The target is a prophage protein from Xanthomarina, or possibly one domain of it.

Target sequence: MKNLICSLKGHDFKITRRVTDYVNEYQCVQCKKQMSTNENGALTPLTQKQKEINSVLNYIHRKKKRKAAQLTTNY

The binder is a nanobody (VHH), starting from: QVQLQESGGGLVQAGGSLTLSCAVSGLISSIYDVGWFRQAPGKEREFVAAIRWSGGSTYYTDSVKGRFTISRDNAKNTVFLQMNSLKPEDTAVYYCAAASIRLSPRNFRPVMFAYWGQGTQVTVSS

Predicted structure:
């Protein structure tokens, strides 16, 4: 849906999900347009395909962070 | 598809001036903002200045306000960055970039810009 504020003043994207250290999902606060960085670092529309890719990337990212935290924890 | 070509970089003494140019070509109707970013050794690429393609509004990062001026030649699709009162801290590779989506100024960050030049080195000596 077209938003006049976005057409005149530009989109105001905020991060809605941190998928990895380098991949984020964004949404415009005015018109709700959704974007994502992809695996190559480029900004692209947040399509269903990209959401599926992002879910896999996030799962792998969280698993790696859990293992890193275990290795640095004192007993 | 948009191509950007920077020129005008070089070595200058502190307090001096340089003018950078960015020639914009290709599918120009697809761009909304043209701006300058810079990257010093060991640092992330940071926003310097931008000009809105329509209307000509200009935006600057705080550290360059009053010293740098961004402008556009309406006839030639060329964007300029006039840099005055240069400091050693301004030493960096300067990149021209273009956004293919209309952005509020709070979103003038590298990730939001689709097209990039190859960069031009500016070195400011003491």
């Amino acid at each position: 849906m077209k938003n006049l504020i976005c057409s005149l003043k530009g989109h105001d994207f905020k991060i809605t999900r941190r998928v990895t250290d380098y991949v984020n999902e964004y949404q415009c606060v005015q018109c709700k347009k959704q974007m994502s960085t992809n695996e190559n670092g480029a900004l692209t529309p947040l399509t269903q395909k990209q959401k599926e890719i992002n879910s896999v990337l996030n799962y792998i990212h969280r698993k790696k962070k859990r293992k890193a935290a275990q290795l640095t924890t004192n007993y | 598809q948009v191509q950007l070509q920077e020129s005008g970089g070089g070595l200058v003494q502190a307090g001096g001036s340089l003018t950078l140019s960015c020639a914009v070509s290709g599918l120009i109707s697809s761009i909304y903002d043209v701006g300058w970013f810079r990257q010093a050794p060991g640092k992330e690429r940071e926003f310097v200045a931008a000009i809105r393609w329509s209307g000509g509004s200009t935006y600057y990062t705080d550290s360059v306000k009053g010293r740098f001026t961004i402008s556009r030649d309406n006839a030639k699709n060329t964007v300029f960055l006039q840099m005055n009162s240069l400091k050693p801290e301004d030493t960096a590779v300067y990149y021209c970039a273009a956004a293919s989506i209309r952005l509020s100024p709070r979103n003038f960050r590298p990730v939001m810009f689709a097209y990039w030049g190859q960069g031009t080195q500016v070195t400011v000596s003491s």

The site on the target runs from a helix (Cys6 to Lys9) through a loop (Gly10 to Asp12) onto strands bearing Phe13, Lys14, Tyr26, Lys33, Met35 and Leu43. The starting nanobody meets it with CDR3. Numbering is sequential along each chain and follows no antibody scheme.

Every gain, loss or lack of change described here is a computational estimate, as is every structure. Each trial mutates the baseline, the best binder so far, and is compared with it.

## Trial 1

Problem: What does Leu103→Phe + Arg106→Gln + Asn107→Ile do to the starting design?

Solution: Predicted affinity decreases sharply, and the variant cannot be placed reliably. Originally, Leu103 rests on target Phe13, Arg106 forms a salt bridge with target Asp12, and Asn107 hydrogen-bonds to the Phe13 backbone. Losing the charge and the amide may explain the drop, though no mutation is isolated.

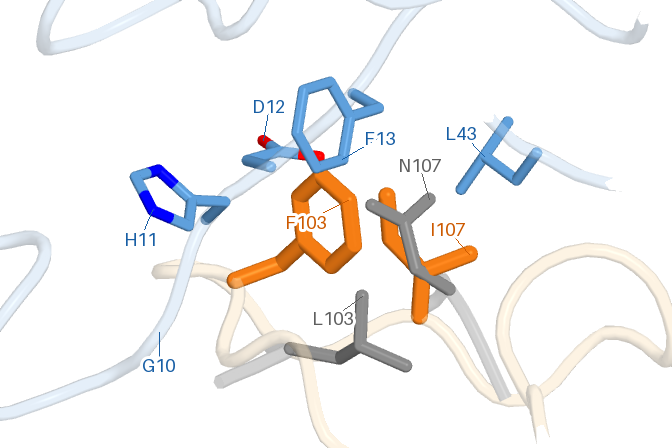
Leu103→Phe + Asn107→Ile laid onto the earlier pose near target Asp12 and Phe13, with old side chains gray, new ones orange and target residues blue. These views use one predicted model apiece and draw its polar contacts as dashes; some don't hold up in repeat predictions, and the text doesn't count them.

## Trial 2

Problem: How does Ile101→Val + Asn107→Leu fare?

Solution: It is a poorer predicted binder. The shorter Val101 keeps target Phe13 but no longer reaches His11 or Lys33. Leu107 still lies against target Asp12 and Phe13, without asparagine's hydrogen bond. Either loss could be responsible.

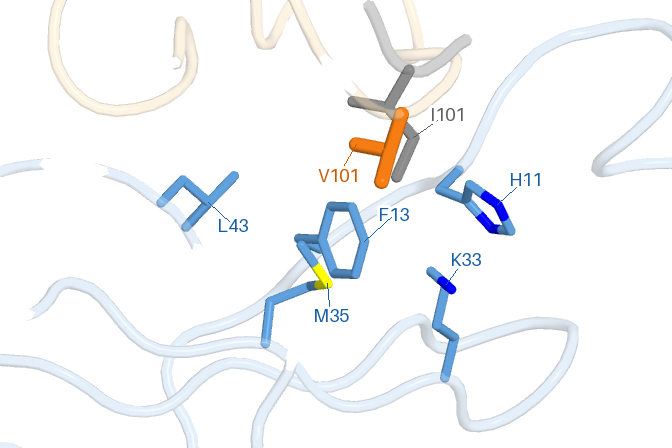
Ile101→Val beside target His11, Phe13 and Lys33.

## Trial 3

Problem: What follows from Ser104→Asn?

Solution: Computed binding is about the same, so serine stays. Both residues touch target Asp12 and make a backbone-to-backbone hydrogen bond with target His11. Such a bond needs no particular side chain, which probably explains the tolerance.

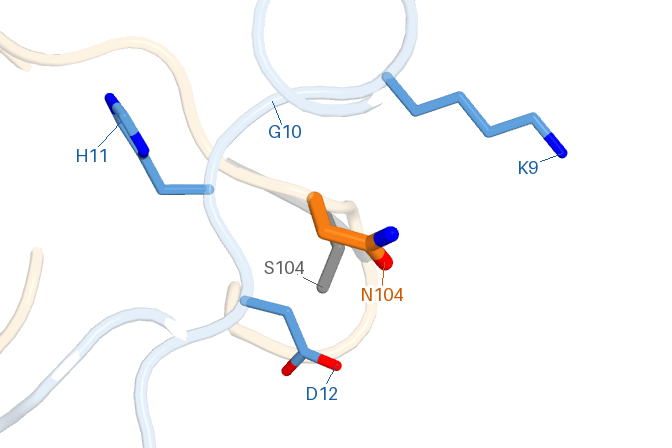
Ser104→Asn beside target His11 and Asp12.

## Trial 4

Problem: What is the effect of Arg109→Ile?

Solution: It is expected to enhance affinity, and joins the baseline. Arg109 only grazes target Phe13 and Tyr26, and Ile109 has no lasting contact, so the contacts do not explain the gain. Shedding a positive charge near a lysine-rich target might help.

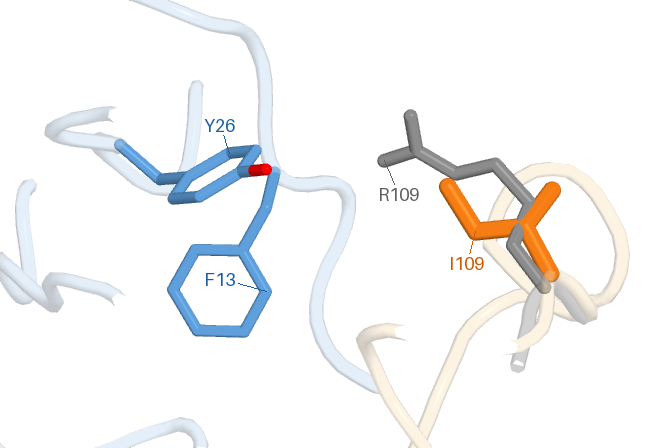
Arg109→Ile with target Phe13 and Tyr26.

## Trial 5

Problem: How does Gly55→Tyr + Ser104→Gly compare with the baseline?

Solution: Predicted affinity hardly moves, and neither mutation is kept. Position 55, in CDR2, engages the target with neither residue. Gly104 keeps the backbone bond to target His11 but gives up touching Asp12. Elsewhere, binder Met112 gains target Leu43 while binder Leu103 loses target Phe13.

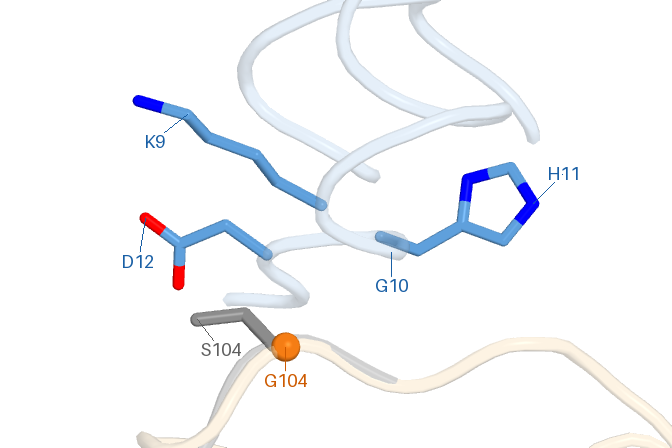
Ser104→Gly beside target Gly10, His11 and Asp12.

## Trial 6

Problem: What happens with Arg52→Tyr + Ile101→Leu + Ala114→Ser?

Solution: Computed binding goes up, and all three are carried forward. Leu101 keeps target His11 and Phe13 and trades Lys33 for Met35, so its different branching may suit this nonpolar patch. Tyr52 loses arginine's faint contact with target Leu8 and Lys9, and position 114 has no steady partner before or after. Binder Ser104 adds a hydrogen bond to the target His11 backbone, while binder Arg102 stops packing against target Ser7. No single mutation can take the credit.

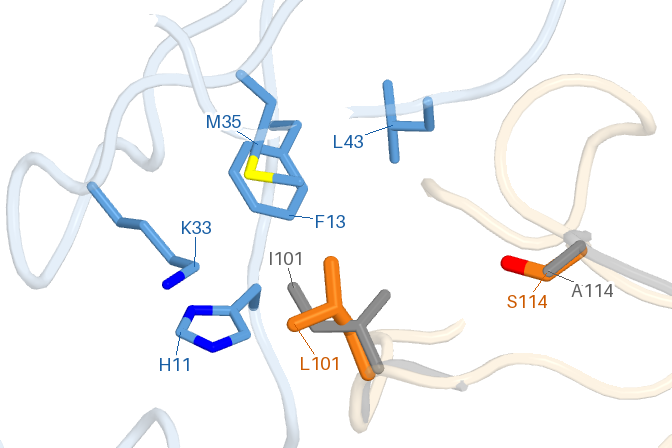
Ile101→Leu + Ala114→Ser with target His11, Phe13 and Met35.

## Trial 7

Problem: What does Tyr32→Glu + Ser100→Tyr do?

Solution: The variant is a better predicted binder and becomes the baseline. Where Ser100 had no stable contact, Tyr100 lies against target Met35 and hydrogen-bonds to the backbone of target Leu43. Binder Leu101 also picks up target Lys33. Tyrosine's ring and hydroxyl plausibly extend the interface, although Glu32, in CDR1, could contribute without any steady contact.

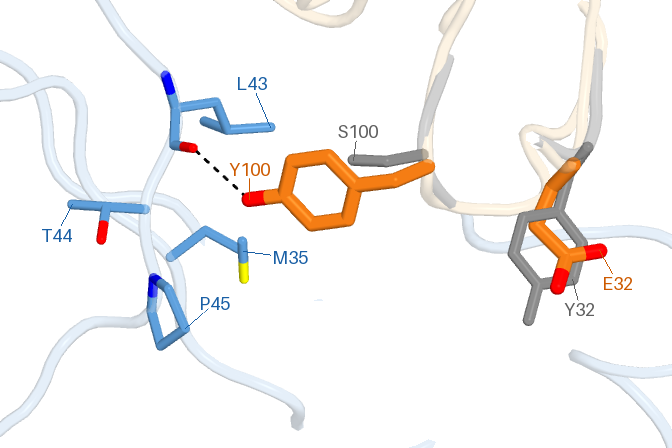
Ser100→Tyr + Tyr32→Glu with target Met35 and Leu43.

## Trial 8

Problem: What comes of Leu103→Thr + Ser104→Glu + Asn107→Met?

Solution: By the model, this variant is far less likely to bind, and no dependable pose emerges. The mutations replace the leucine on target Phe13, the serine bonded to target His11 and the asparagine bonded to the Phe13 backbone. Glu104 might also be repelled by target Asp12, but the causes cannot be separated.

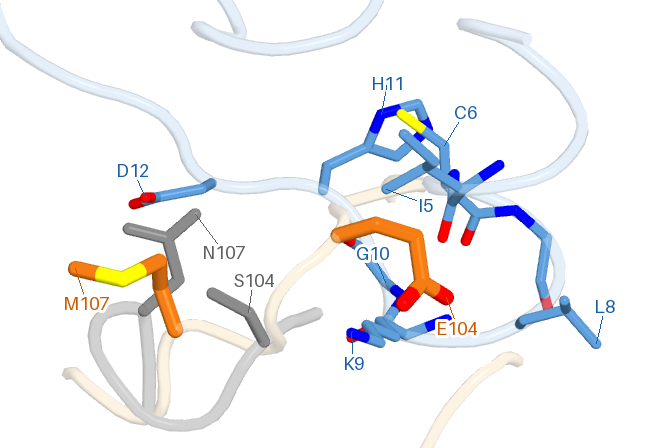
Asn107→Met + Ser104→Glu laid onto the earlier pose, with target Ile5 through Asp12.

## Trial 9

Problem: How does Leu101→Arg fare?

Solution: Computed binding goes down steeply. Arg101 still touches target His11, Phe13 and Met35, but brings a positive charge close to target Lys33. Neighboring binder Tyr100 loses its hold on target Met35 and Leu43. Repulsion and the disturbed neighbor are the likely costs.

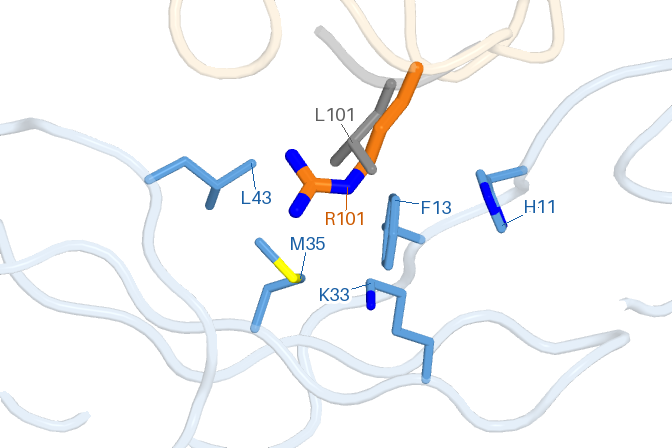
Leu101→Arg among target Phe13, Lys33 and Met35.

## Trial 10

Problem: What does Ser104→Gly do on its own?

Solution: Predicted affinity is essentially unchanged, and the baseline stands. Gly104 keeps the backbone-to-backbone bond with target His11. Serine's additional bond to that residue disappears, as does the contact of binder Leu103 with target Phe13, suggesting that neither is essential.

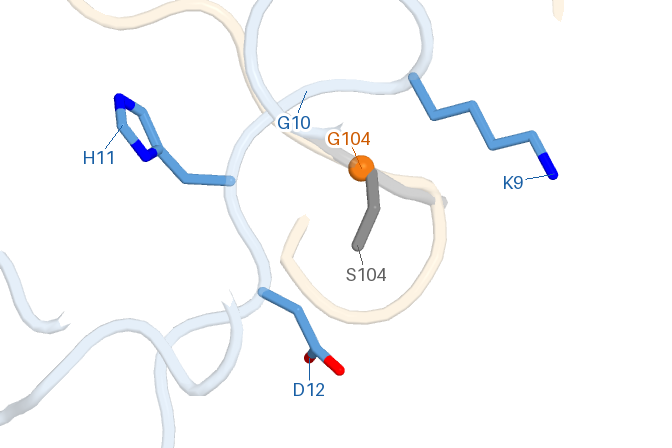
Ser104→Gly beside target Lys9 through Asp12.

## Trial 11

Problem: What is the effect of Asn107→Thr?

Solution: It is expected to reduce affinity greatly, and the model finds no convincing placement. Asn107 fits against target Asp12 and Phe13 and bonds to the latter's backbone. Threonine is polar too, but being shorter and branched near the main chain, it probably cannot reproduce that geometry.

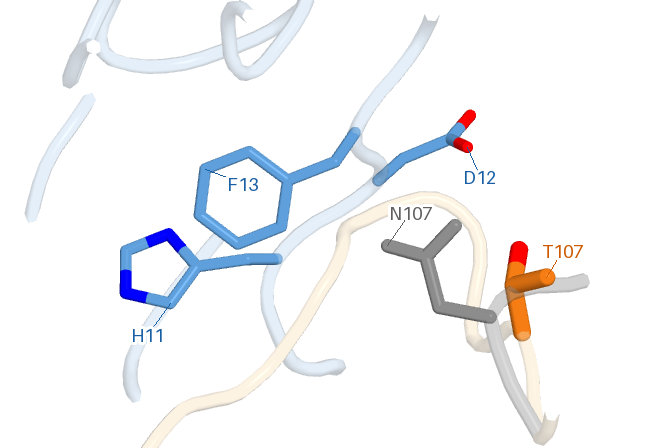
Asn107→Thr laid onto the earlier pose, near target His11, Asp12 and Phe13.

## Trial 12

Problem: What does Asn107→Leu do on its own?

Solution: The result is a much poorer predicted binder. Leucine, similar in shape, still touches target Asp12 and Phe13 but cannot make the amide's hydrogen bond. Binder Ser104 also loses its extra bond to target His11, and binder Met112 leaves target Phe13. A new bond from binder Arg106 to the Phe13 backbone apparently fails to compensate. Shape alone seems insufficient here.

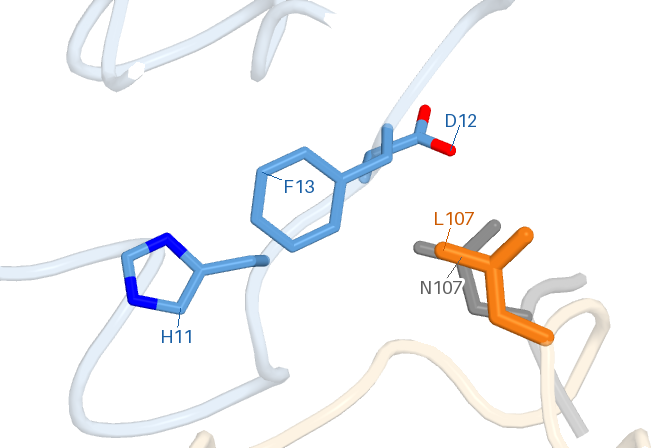
Asn107→Leu against target Asp12 and Phe13.

## Trial 13

Problem: What follows from Leu101→Lys + Ser104→Asp?

Solution: Predicted affinity decreases by a wide margin, leaving no trustworthy pose. Judging from the baseline, Lys101 would replace nonpolar packing with a positive charge near target Lys33, echoing trial 9, and Asp104 would sit near target Asp12. Either pairing of like charges could hurt.

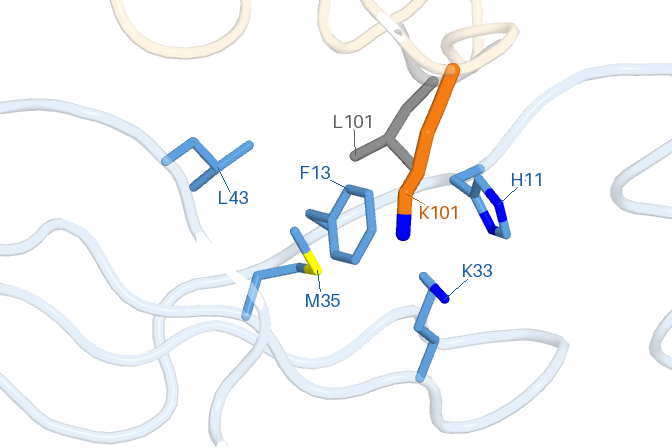
Leu101→Lys laid onto the earlier pose, near target Phe13, Lys33 and Met35.

## Trial 14

Problem: How does Arg106→Leu + Val111→Trp compare?

Solution: Computed binding goes down. Trp111 hydrogen-bonds to target Tyr26, which valine only brushed, but Leu106 forfeits the salt bridge to target Asp12. That loss may outweigh both the new bond and any relief from the nearby charge of target Lys14, though tryptophan's bulk could carry its own cost.

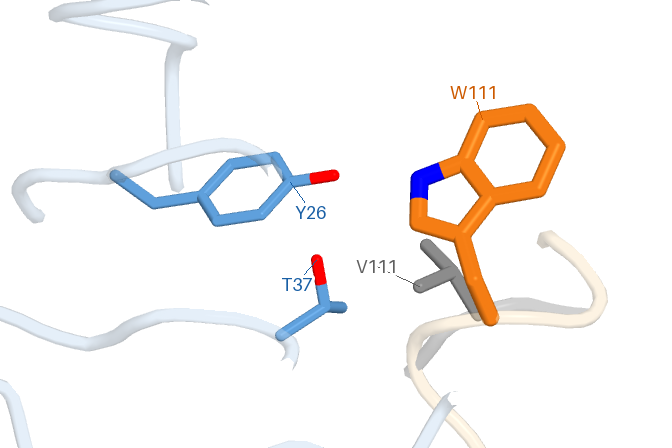
Val111→Trp beside target Tyr26 and Thr37.

## Trial 15

Problem: What happens with Tyr100→Trp + Leu103→Pro + Arg106→Lys?

Solution: The model makes this variant much less likely to bind. Trp100 touches target Met35 and Pro45 but lacks tyrosine's bond to Leu43. Pro103 leaves target Phe13, and Lys106, though still positive, scarcely reaches target Asp12. Binder Ser104 gains contact with target Gly10. Any of the losses, or proline's constraint on the loop, could contribute.

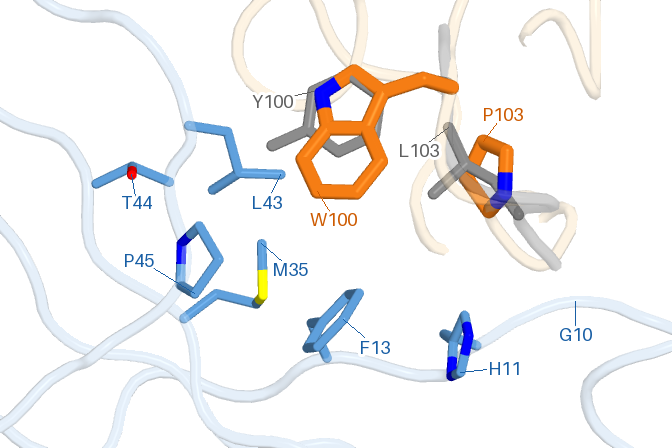
Tyr100→Trp + Leu103→Pro with target Phe13, Met35, Leu43 and Pro45.

## Trial 16

Problem: What does Asp33→Thr + Tyr52→Arg + Ser104→Gly do?

Solution: Computed binding stays roughly level, and the baseline is retained. Position 33 has no steady contact either way, Arg52 only skims target Lys9, and Gly104 keeps just its backbone bond to target His11. Binder Tyr100 loses target Met35, and binder Leu101 loses target His11 and Lys33. The contacts do not explain why this costs so little.

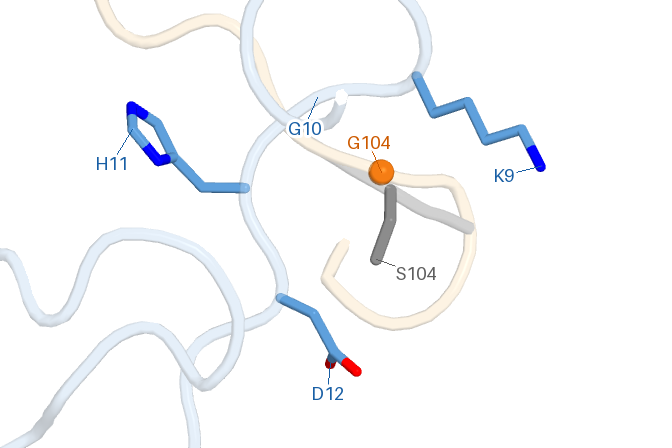
Ser104→Gly near target Lys9, His11 and Asp12.

## What the target wants

The best design comes from trial 7 and is a far better predicted binder than the start, with a confidently modelled interface. It carries Tyr32→Glu + Arg52→Tyr + Ser100→Tyr + Ile101→Leu + Arg109→Ile + Ala114→Ser.

Final sequence: QVQLQESGGGLVQAGGSLTLSCAVSGLISSIEDVGWFRQAPGKEREFVAAIYWSGGSTYYTDSVKGRFTISRDNAKNTVFLQMNSLKPEDTAVYYCAAAYLRLSPRNFIPVMFSYWGQGTQVTVSS

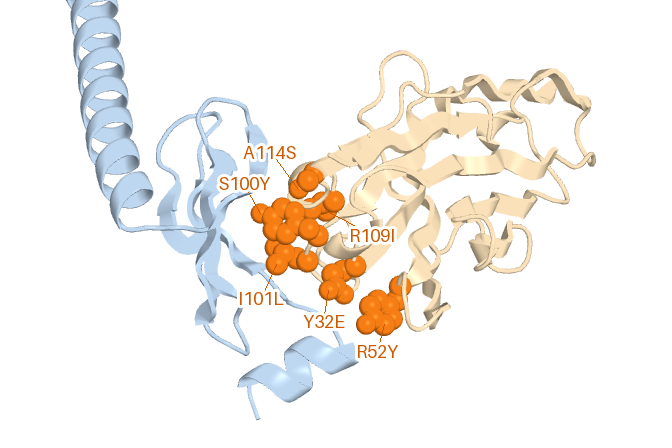
The final complex, with the target pale blue, the binder pale orange and side chains that differ from the start as orange spheres.

The predictions favor a CDR3 that covers the nonpolar patch around target Phe13 and Met35 while hydrogen-bonding to exposed target backbone. At binder position 100 they favor tyrosine, which reaches target Met35 and the Leu43 backbone, and at 101 a nonpolar residue such as leucine, although both arrived alongside other mutations. The clearest preference is for the amide of Asn107, since every variant replacing it is a poorer predicted binder. Arg106 appears worth keeping for its salt bridge to target Asp12.

Binder Arg102, bonded to the backbone of target Ser7 and His11, and binder Met112, on target Phe13 and Tyr26, also carry the interface but were never varied. Leu103 adds nonpolar contact, with its importance unresolved. Position 104 seems to work through its backbone and accepts serine, asparagine or glycine, while isoleucine is preferred to arginine at 109.

The predictions argue against a positive charge at 101, near target Lys33, and against exchanging Asn107 even for a similarly shaped or polar residue. On weaker evidence from combined mutations, they also discourage acidic residues at 104 and any loss of the Arg106 salt bridge.